A glutamate on a strand of the target, glycine cleavage system H protein, meets a cluster of polar binder side chains. Around it lie a phenylalanine, valines, a loop with exposed backbone and a helix bearing an arginine. The binder is a 63-residue minibinder that reaches this site with two helices. All structures and binding changes here are computed predictions, not observations.

Target sequence: MTVKYTPDHEWIELTGDDDIATVGITQHAQDALGDVVFVDLPAVGATLEQKAIAGVVESVKAAADLYAPVSGSVIDVNEALRADPSLANSDPLGQGWFFKIKLSDRAQFDALLDGPAYEQLVQNS

Starting binder: SEEKREALEYLEEALERNIRRADKALEALRAGEPGEGQHILDRGYAQNAIEKWKAYIEEVKSQ

Backbone model:
């Protein structure tokens, strides 16, 4: 189980050897956004390129694009989150996950920020 | 105030986006497009957001 981060405040967790990862927003992202009211998620079966817009998070304060941390194919989306967008606020690292992606390029994942690097980025912001 | 005006502009844009999402889902249903169950859900999610955005807009206007 390995967790990586992007400068756009997404987390991505790879739990096994099957190159299937889960994507969500960090605690910092949900705190900055405020109450999330609507999420737009990618279509299951879509092919995403790293840094492409995968969806949108709409809060009481702002609409923020959700970017794909890595290239791959979307294999699942969190329908519970679509039904209850407040899960992005109450449990951003768990039940508030956004989508699952099958990686097409493992090196992209390996190059993402680890926890210490992400925390340093947030502190310097 | 300028801050109140800017907040209302954002909230009204967010409301309009969700009205368009609901309308798109309804158009798909009326056209008989495949995935009827998903179109029903998409419309419902957008309608829920519309209700929340309207409530936030009214709250800001009352300030």
């Amino acid at each position: 189980m390995t967790v990586k981060y992007t400068p756009d405040h997404e987390w991505i967790e790879l739990t096994g050897d099957d190159d299937i990862a889960t994507v969500g927003i960090t605690q910092h992202a949900q705190d900055a956004l405020g109450d999330v009211v609507f999420v737009d998620l990618p279509a299951v079966g879509a092919t995403l390129e790293q840094k492409a817009i995968a969806g949108v998070v709409e809060s009481v304060k702002a609409a923020a694009d959700l970017y794909a941390p890595v290239s791959g194919s979307v294999i699942d989306v969190n329908e519970a989150l679509r039904a209850d967008p407040s899960l992005a606020n109450s449990d951003p690292l768990g039940q508030g996950w956004f989508f699952k992606i099958k990686l097409s390029d493992r090196a992209q994942f390996d190059a993402l920020l680890d926890g210490p690097a992400y925390e340093q980025l947030v502190q310097n912001s | 105030s300028e801050e109140k005006r800017e907040a209302l502009e954002y909230l009204e844009e967010a409301l309009e986006r969700n009205i368009r999402r609901a309308d798109k889902a309804l158009e798909a249903l009326r056209a008989g497009e495949p995935g009827e169950g998903q179109h029903i859900l998409d419309r419902g999610y957008a309608q829920n957001a519309i209700e929340k955005w309207k409530a936030y807009i009214e709250e800001v206007k009352s300030q």

Each candidate is made from and compared with the baseline, the best design so far. Edited positions always belong to the binder.

## Candidate 1: position 10

Q: Binder Y10 hydrogen-bonds to the backbone of target S59, A62 and A63 and rests against V60, K61 and A62. Is Y to H at position 10 worth synthesizing for tighter binding?

A: Likely yes: the predicted gain is large, and this becomes the baseline. H10 keeps the bonds to target S59 and A62 and still touches K61 and A62. Binder N18 gains contact with target F38, and binder W53 with target E58. The smaller ring may let the binder settle more comfortably against the loop.

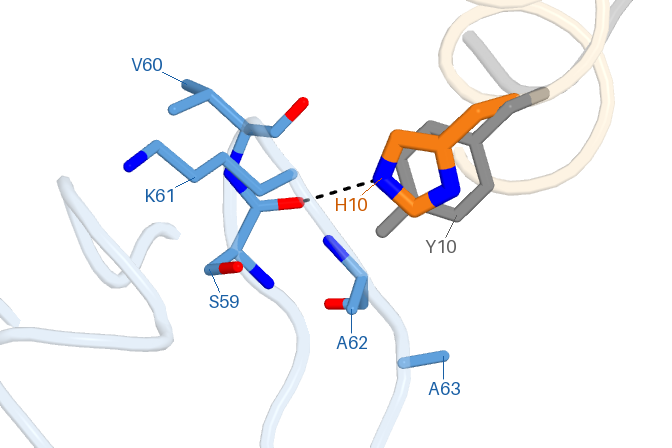
Y to H at position 10 beside target S59 through A63, with the old side chain gray, the new one orange and target residues blue. Each close-up shows one of several predicted models, with close polar atoms joined by dashes; the text follows the consensus of the predictions, so the two can differ.

## Candidate 2: position 11

Q: Binder L11 only grazes target V60. Is L to F at position 11 harmful or helpful to the complex?

A: Helpful, by prediction, and the edit carries forward. F11 presses against target V60, as does binder H10, while binder N18 leaves target F38. The larger side chain probably covers the valine better.

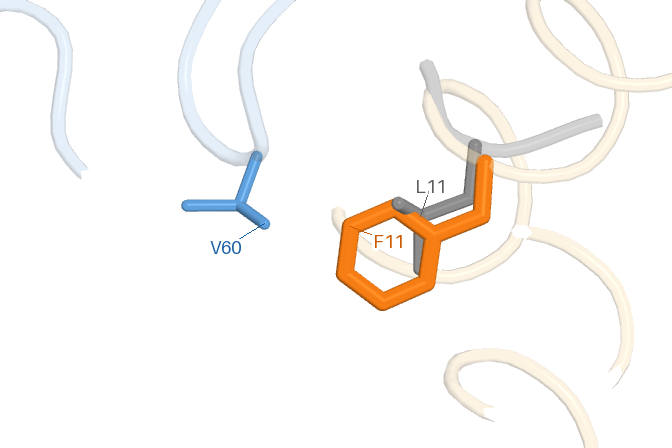
L to F at position 11, beside target V60.

## Candidate 3: positions 18, 42 and 46

Q: Binder N18 hydrogen-bonds to target E58, D42 forms a salt bridge with target R82, and A46 brushes target F38. Do N to F at position 18, D to E at 42 and A to L at 46 make a better binder?

A: No, it is modelled as far poorer, so the baseline stays. F18 lies against target F38, but neither E42 nor L46 finds a lasting partner. Binder H10 and F11 leave target V60, and binder Y45 loses its hydrogen bond to target E79. Lost polar pairings may matter, but no single edit can be blamed.

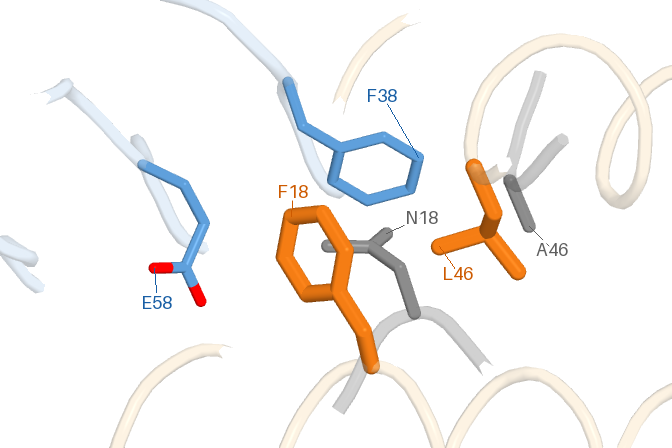
N to F at position 18 and A to L at 46, with target F38 and E58.

## Candidate 4: position 18

Q: The amide of binder N18 bonds to target E58. Does N to F at position 18, alone, improve binding?

A: No, predicted binding is much worse. F18 holds no steady contact, and the binder shifts: its E36 and H39 meet target R82 and its I40 meets target F38. Binder H10 and F11 lose target V60, and binder D42 loses target R82. The small amide may help hold the helix in register.

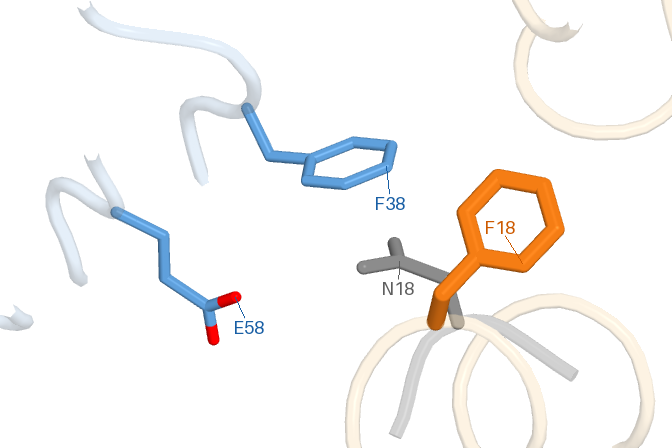
N to F at position 18, with target F38 and E58.

## Candidate 5: position 49

Q: Binder A49 sits against target F38. With A to Y at position 49, would binding suffer?

A: Yes, it is expected to suffer badly, and no reliable bound arrangement emerges. A phenol ring probably cannot fit where a methyl group meets the target.

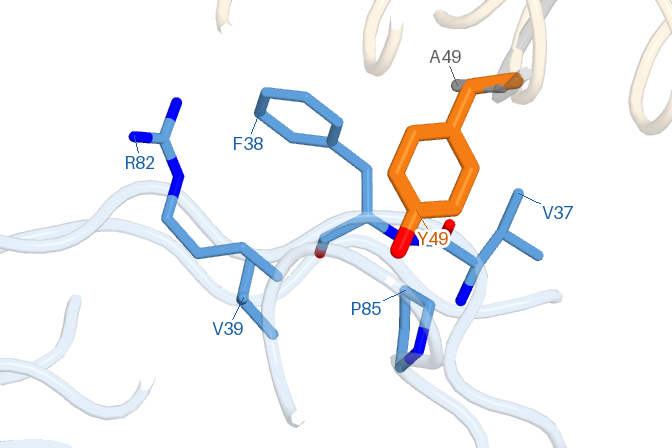
A to Y at position 49, laid onto the earlier design's pose, with target V37, F38, V39, R82 and P85.

## Candidate 6: position 10

Q: Binder H10 bonds to the backbone of target S59 and A62 and touches V60, K61 and A62. Does H to Y at position 10 give a stronger binder?

A: No, it is predicted to be weaker. Tyrosine adds a backbone bond to target A63, but binder W53 loses target E58, and binder Y56 loses a hydrogen bond to target D35. The longer side chain seems to gain locally at the expense of the second helix.

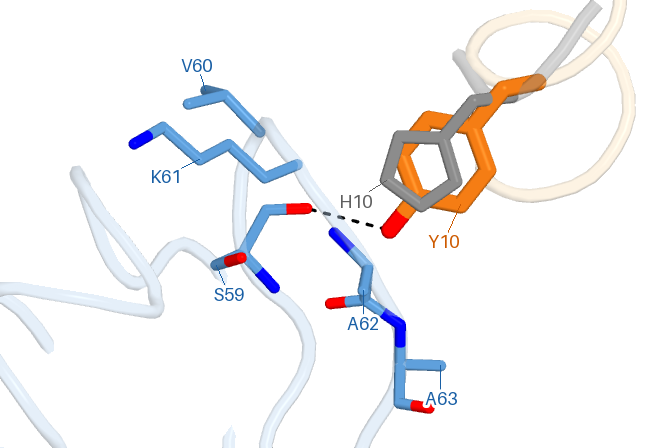
H to Y at position 10, with target S59 through A63.

## Candidate 7: position 17

Q: Binder R17 forms a salt bridge with target E58. Is R to A at position 17 worth making if the goal is tighter binding?

A: No, computed binding is far worse, and the binder cannot be placed with confidence. Alanine has neither the reach nor the charge to pair with glutamate, which suggests that this bridge is an anchor.

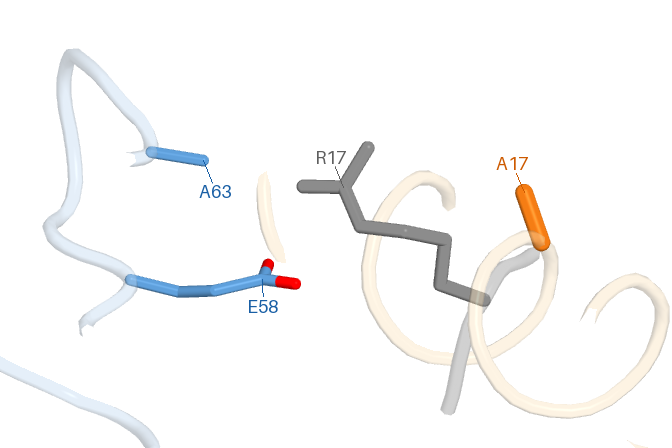
R to A at position 17, with target E58 and A63.

## Candidate 8: positions 11, 43 and 53

Q: Binder F11 touches target V60, binder R43 has no steady partner, and binder W53 spans target V37, E58, S59 and V60. Together, are F to L at position 11, R to Y at 43 and W to F at 53 harmful or helpful?

A: Helpful, in the prediction, and all three enter the baseline. L11 rests on target V60, Y43 stays unengaged, and F53 keeps only target V37 and E58. Binder H10 loses target V60. A smaller ring at 53 may seat the helices better, but the credit belongs to the set.

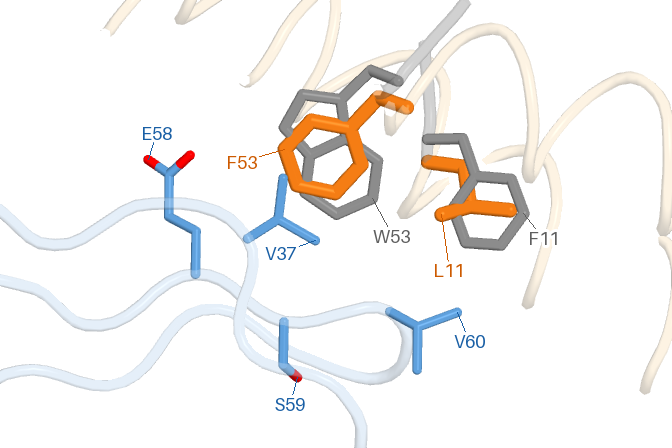
W to F at position 53 and F to L at 11, with target V37, E58, S59 and V60.

## Candidate 9: positions 10, 21 and 45

Q: Binder H10 bonds to the target's backbone, binder R21 lies on target F38 and pairs with E58, and binder Y45 covers target R82 and A83. Do H to E at position 10, R to K at 21 and Y to S at 45 beat the baseline?

A: No, the predicted binder is far poorer, with no dependable placement. Glutamate may bring unwelcome charge near target E58, lysine lacks arginine's flat guanidinium, and serine offers little packing surface. Any of these could contribute.

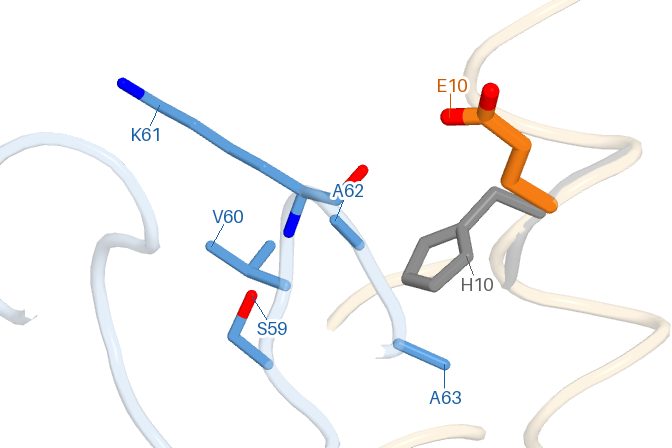
H to E at position 10, laid onto the earlier design's pose, with target S59 through A63.

## Candidate 10: positions 17, 21 and 56

Q: Binder R17 and R21 pair with target E58, and R21 also touches target F38. Binder Y56 bonds to target D35 and leans on V60. Do R to I at position 17, R to K at 21 and Y to A at 56 improve binding?

A: No, modelled binding drops sharply, leaving the complex uncertain. Losing R17 could be enough, judging from candidate 7, so this says little about the other edits.

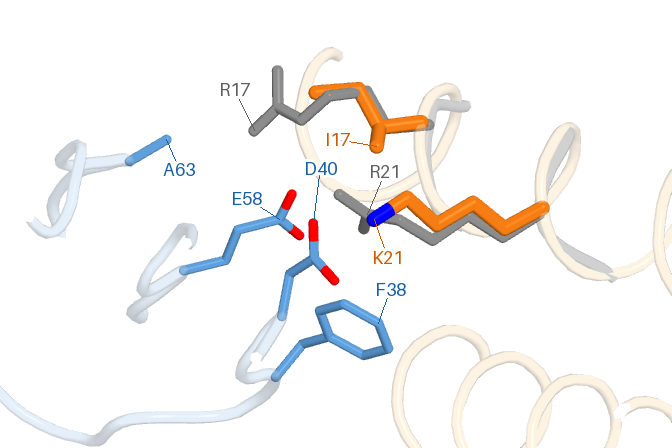
R to K at position 21 and R to I at 17, laid onto the earlier design's pose, with target F38, D40, E58 and A63.

## Candidate 11: position 49

Q: The methyl group of binder A49 meets target F38. Would binding suffer with A to L at position 49?

A: Yes, the predicted loss is large, and no convincing complex forms. Leucine is as nonpolar as one could ask, so its failure alongside tyrosine points to limited space.

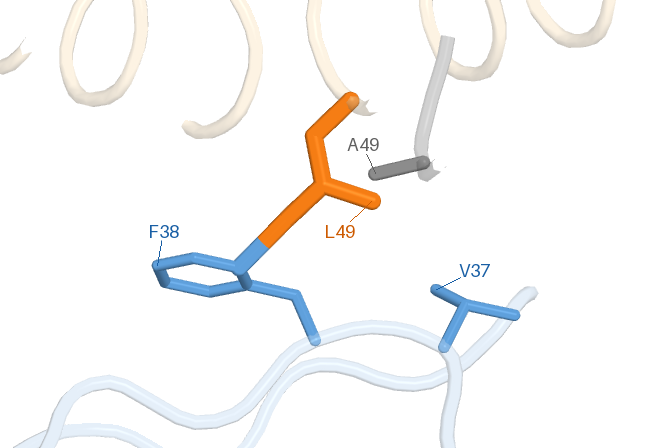
A to L at position 49, with target V37 and F38.

## Candidate 12: position 38

Q: Binder Q38 just reaches target R82. Does Q to N at position 38 give a stronger binder?

A: No, it is expected to bind about as well, and the baseline stands. The shorter amide makes no lasting contact, so the original touch probably contributes little.

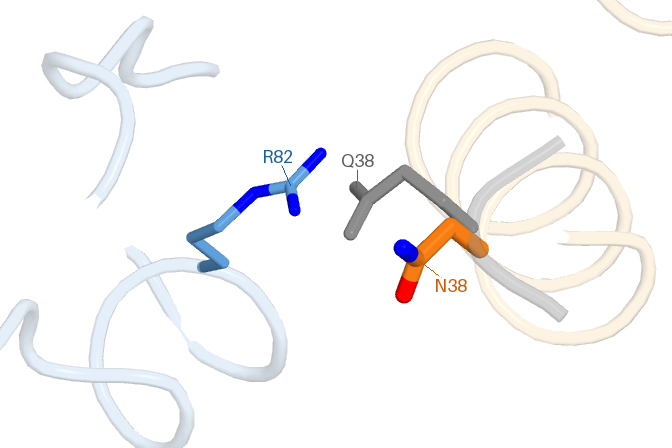
Q to N at position 38, beside target R82.

## Candidate 13: position 18

Q: Binder N18 shares target E58 with binder R17 and R21. Is N to R at position 18 worth synthesizing?

A: No, it is predicted to bind far worse. R18 forms a salt bridge with target E58 and lies on F38, but binder R21 loses those very contacts. The new arginine appears to displace its neighbor.

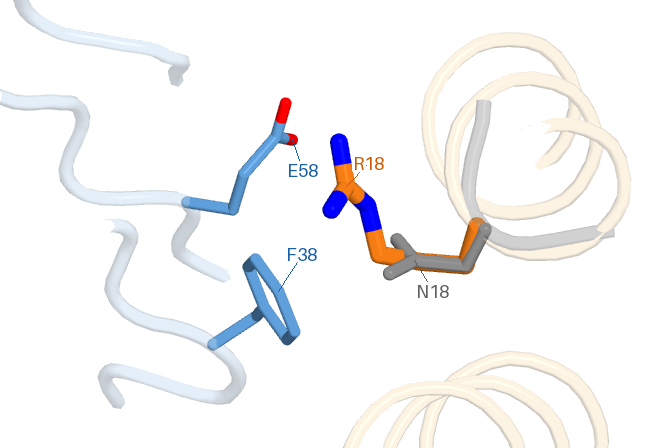
N to R at position 18, with target F38 and E58.

## Candidate 14: positions 7, 20 and 42

Q: Binder A7 and R20 have no steady target partners, while binder D42 pairs with target R82. Are A to Q at position 7, R to E at 20 and D to N at 42 harmful or helpful?

A: Neither; the computed effect is roughly neutral, and they are not kept. Q7 skims target V60, E20 stays unengaged, and N42 hydrogen-bonds to target R82. That bond may stand in for the salt bridge, though offsetting effects are possible.

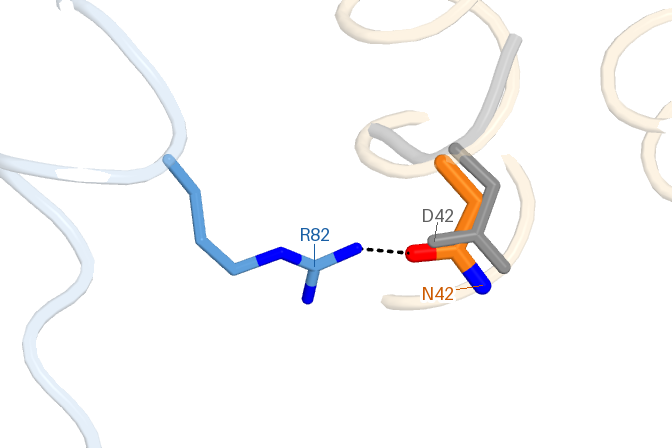
D to N at position 42, beside target R82.

## Candidate 15: positions 10, 45 and 49

Q: Binder H10 bonds to target S59 and A62, binder Y45 covers target R82 and A83, and binder A49 meets target F38. Do H to Q at position 10, Y to F at 45 and A to S at 49 make a better binder?

A: No, it is modelled as much poorer, without a trustworthy structure to explain why. Losing the ring at 10 or putting a hydroxyl against target F38 might hurt, but the three effects cannot be separated.

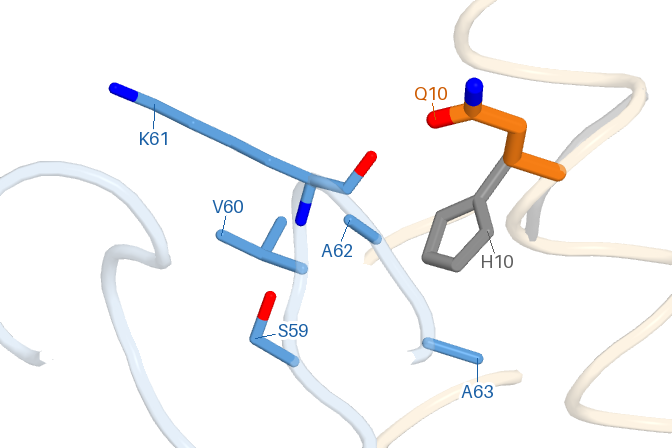
H to Q at position 10, laid onto the earlier design's pose, with target S59 through A63.

## Candidate 16: positions 10, 42 and 52

Q: Binder H10 bonds to the target's backbone, binder D42 pairs with target R82, and binder K52 rests on target V37. Do H to Y at position 10, D to A at 42 and K to P at 52 improve binding?

A: No, predicted binding is worse. Y10 adds contact with target V60 and A63, A42 gives up the salt bridge, and P52 still touches target V37. Tyrosine alone costs ground in candidate 6, and the missing bridge or proline's strain on the helix may also contribute.

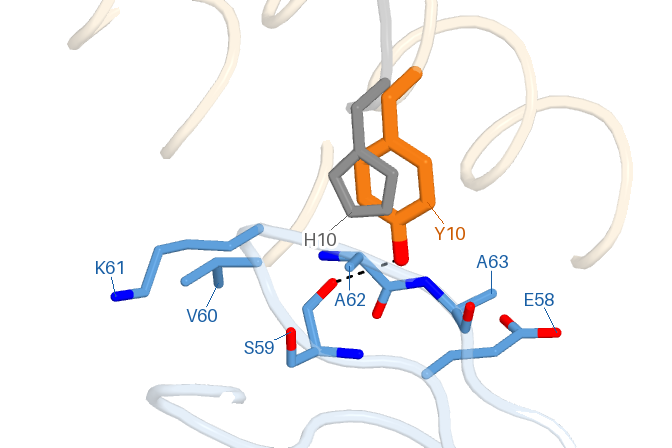
H to Y at position 10, with target E58 through A63.

## What this target wants

The best design is candidate 8, predicted to bind far better than the start. It carries Y to H at position 10, R to Y at 43 and W to F at 53, with leucine restored at 11.

Final binder: SEEKREALEHLEEALERNIRRADKALEALRAGEPGEGQHILDYGYAQNAIEKFKAYIEEVKSQ

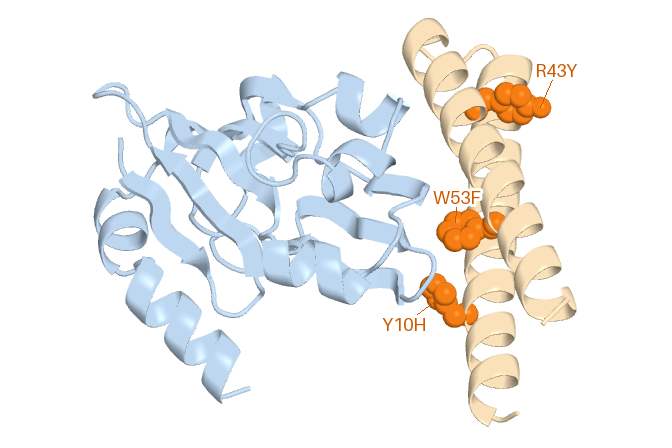
The whole final complex, with the target pale blue, the binder pale orange and side chains that differ from the start as orange spheres.

On the binder's first helix, the predictions favor R17, N18 and R21 gathered around target E58: two long positive side chains and a small neutral amide. They prefer histidine to tyrosine at position 10, bonding to the backbone of target S59 and A62. A nonpolar residue at 11 covers target V60.

On the second helix, they favor a small alanine at 49 against target F38. The best design also has aromatic rings at 45, 53 and 56, resting on target R82, V37 and V60 respectively, though none is tested alone. Aspartate at 42, or perhaps asparagine, gives target R82 a polar partner.

The predictions argue against removing R17 or adding bulk at 18 or 49. They also urge caution with any new contact that displaces an existing one.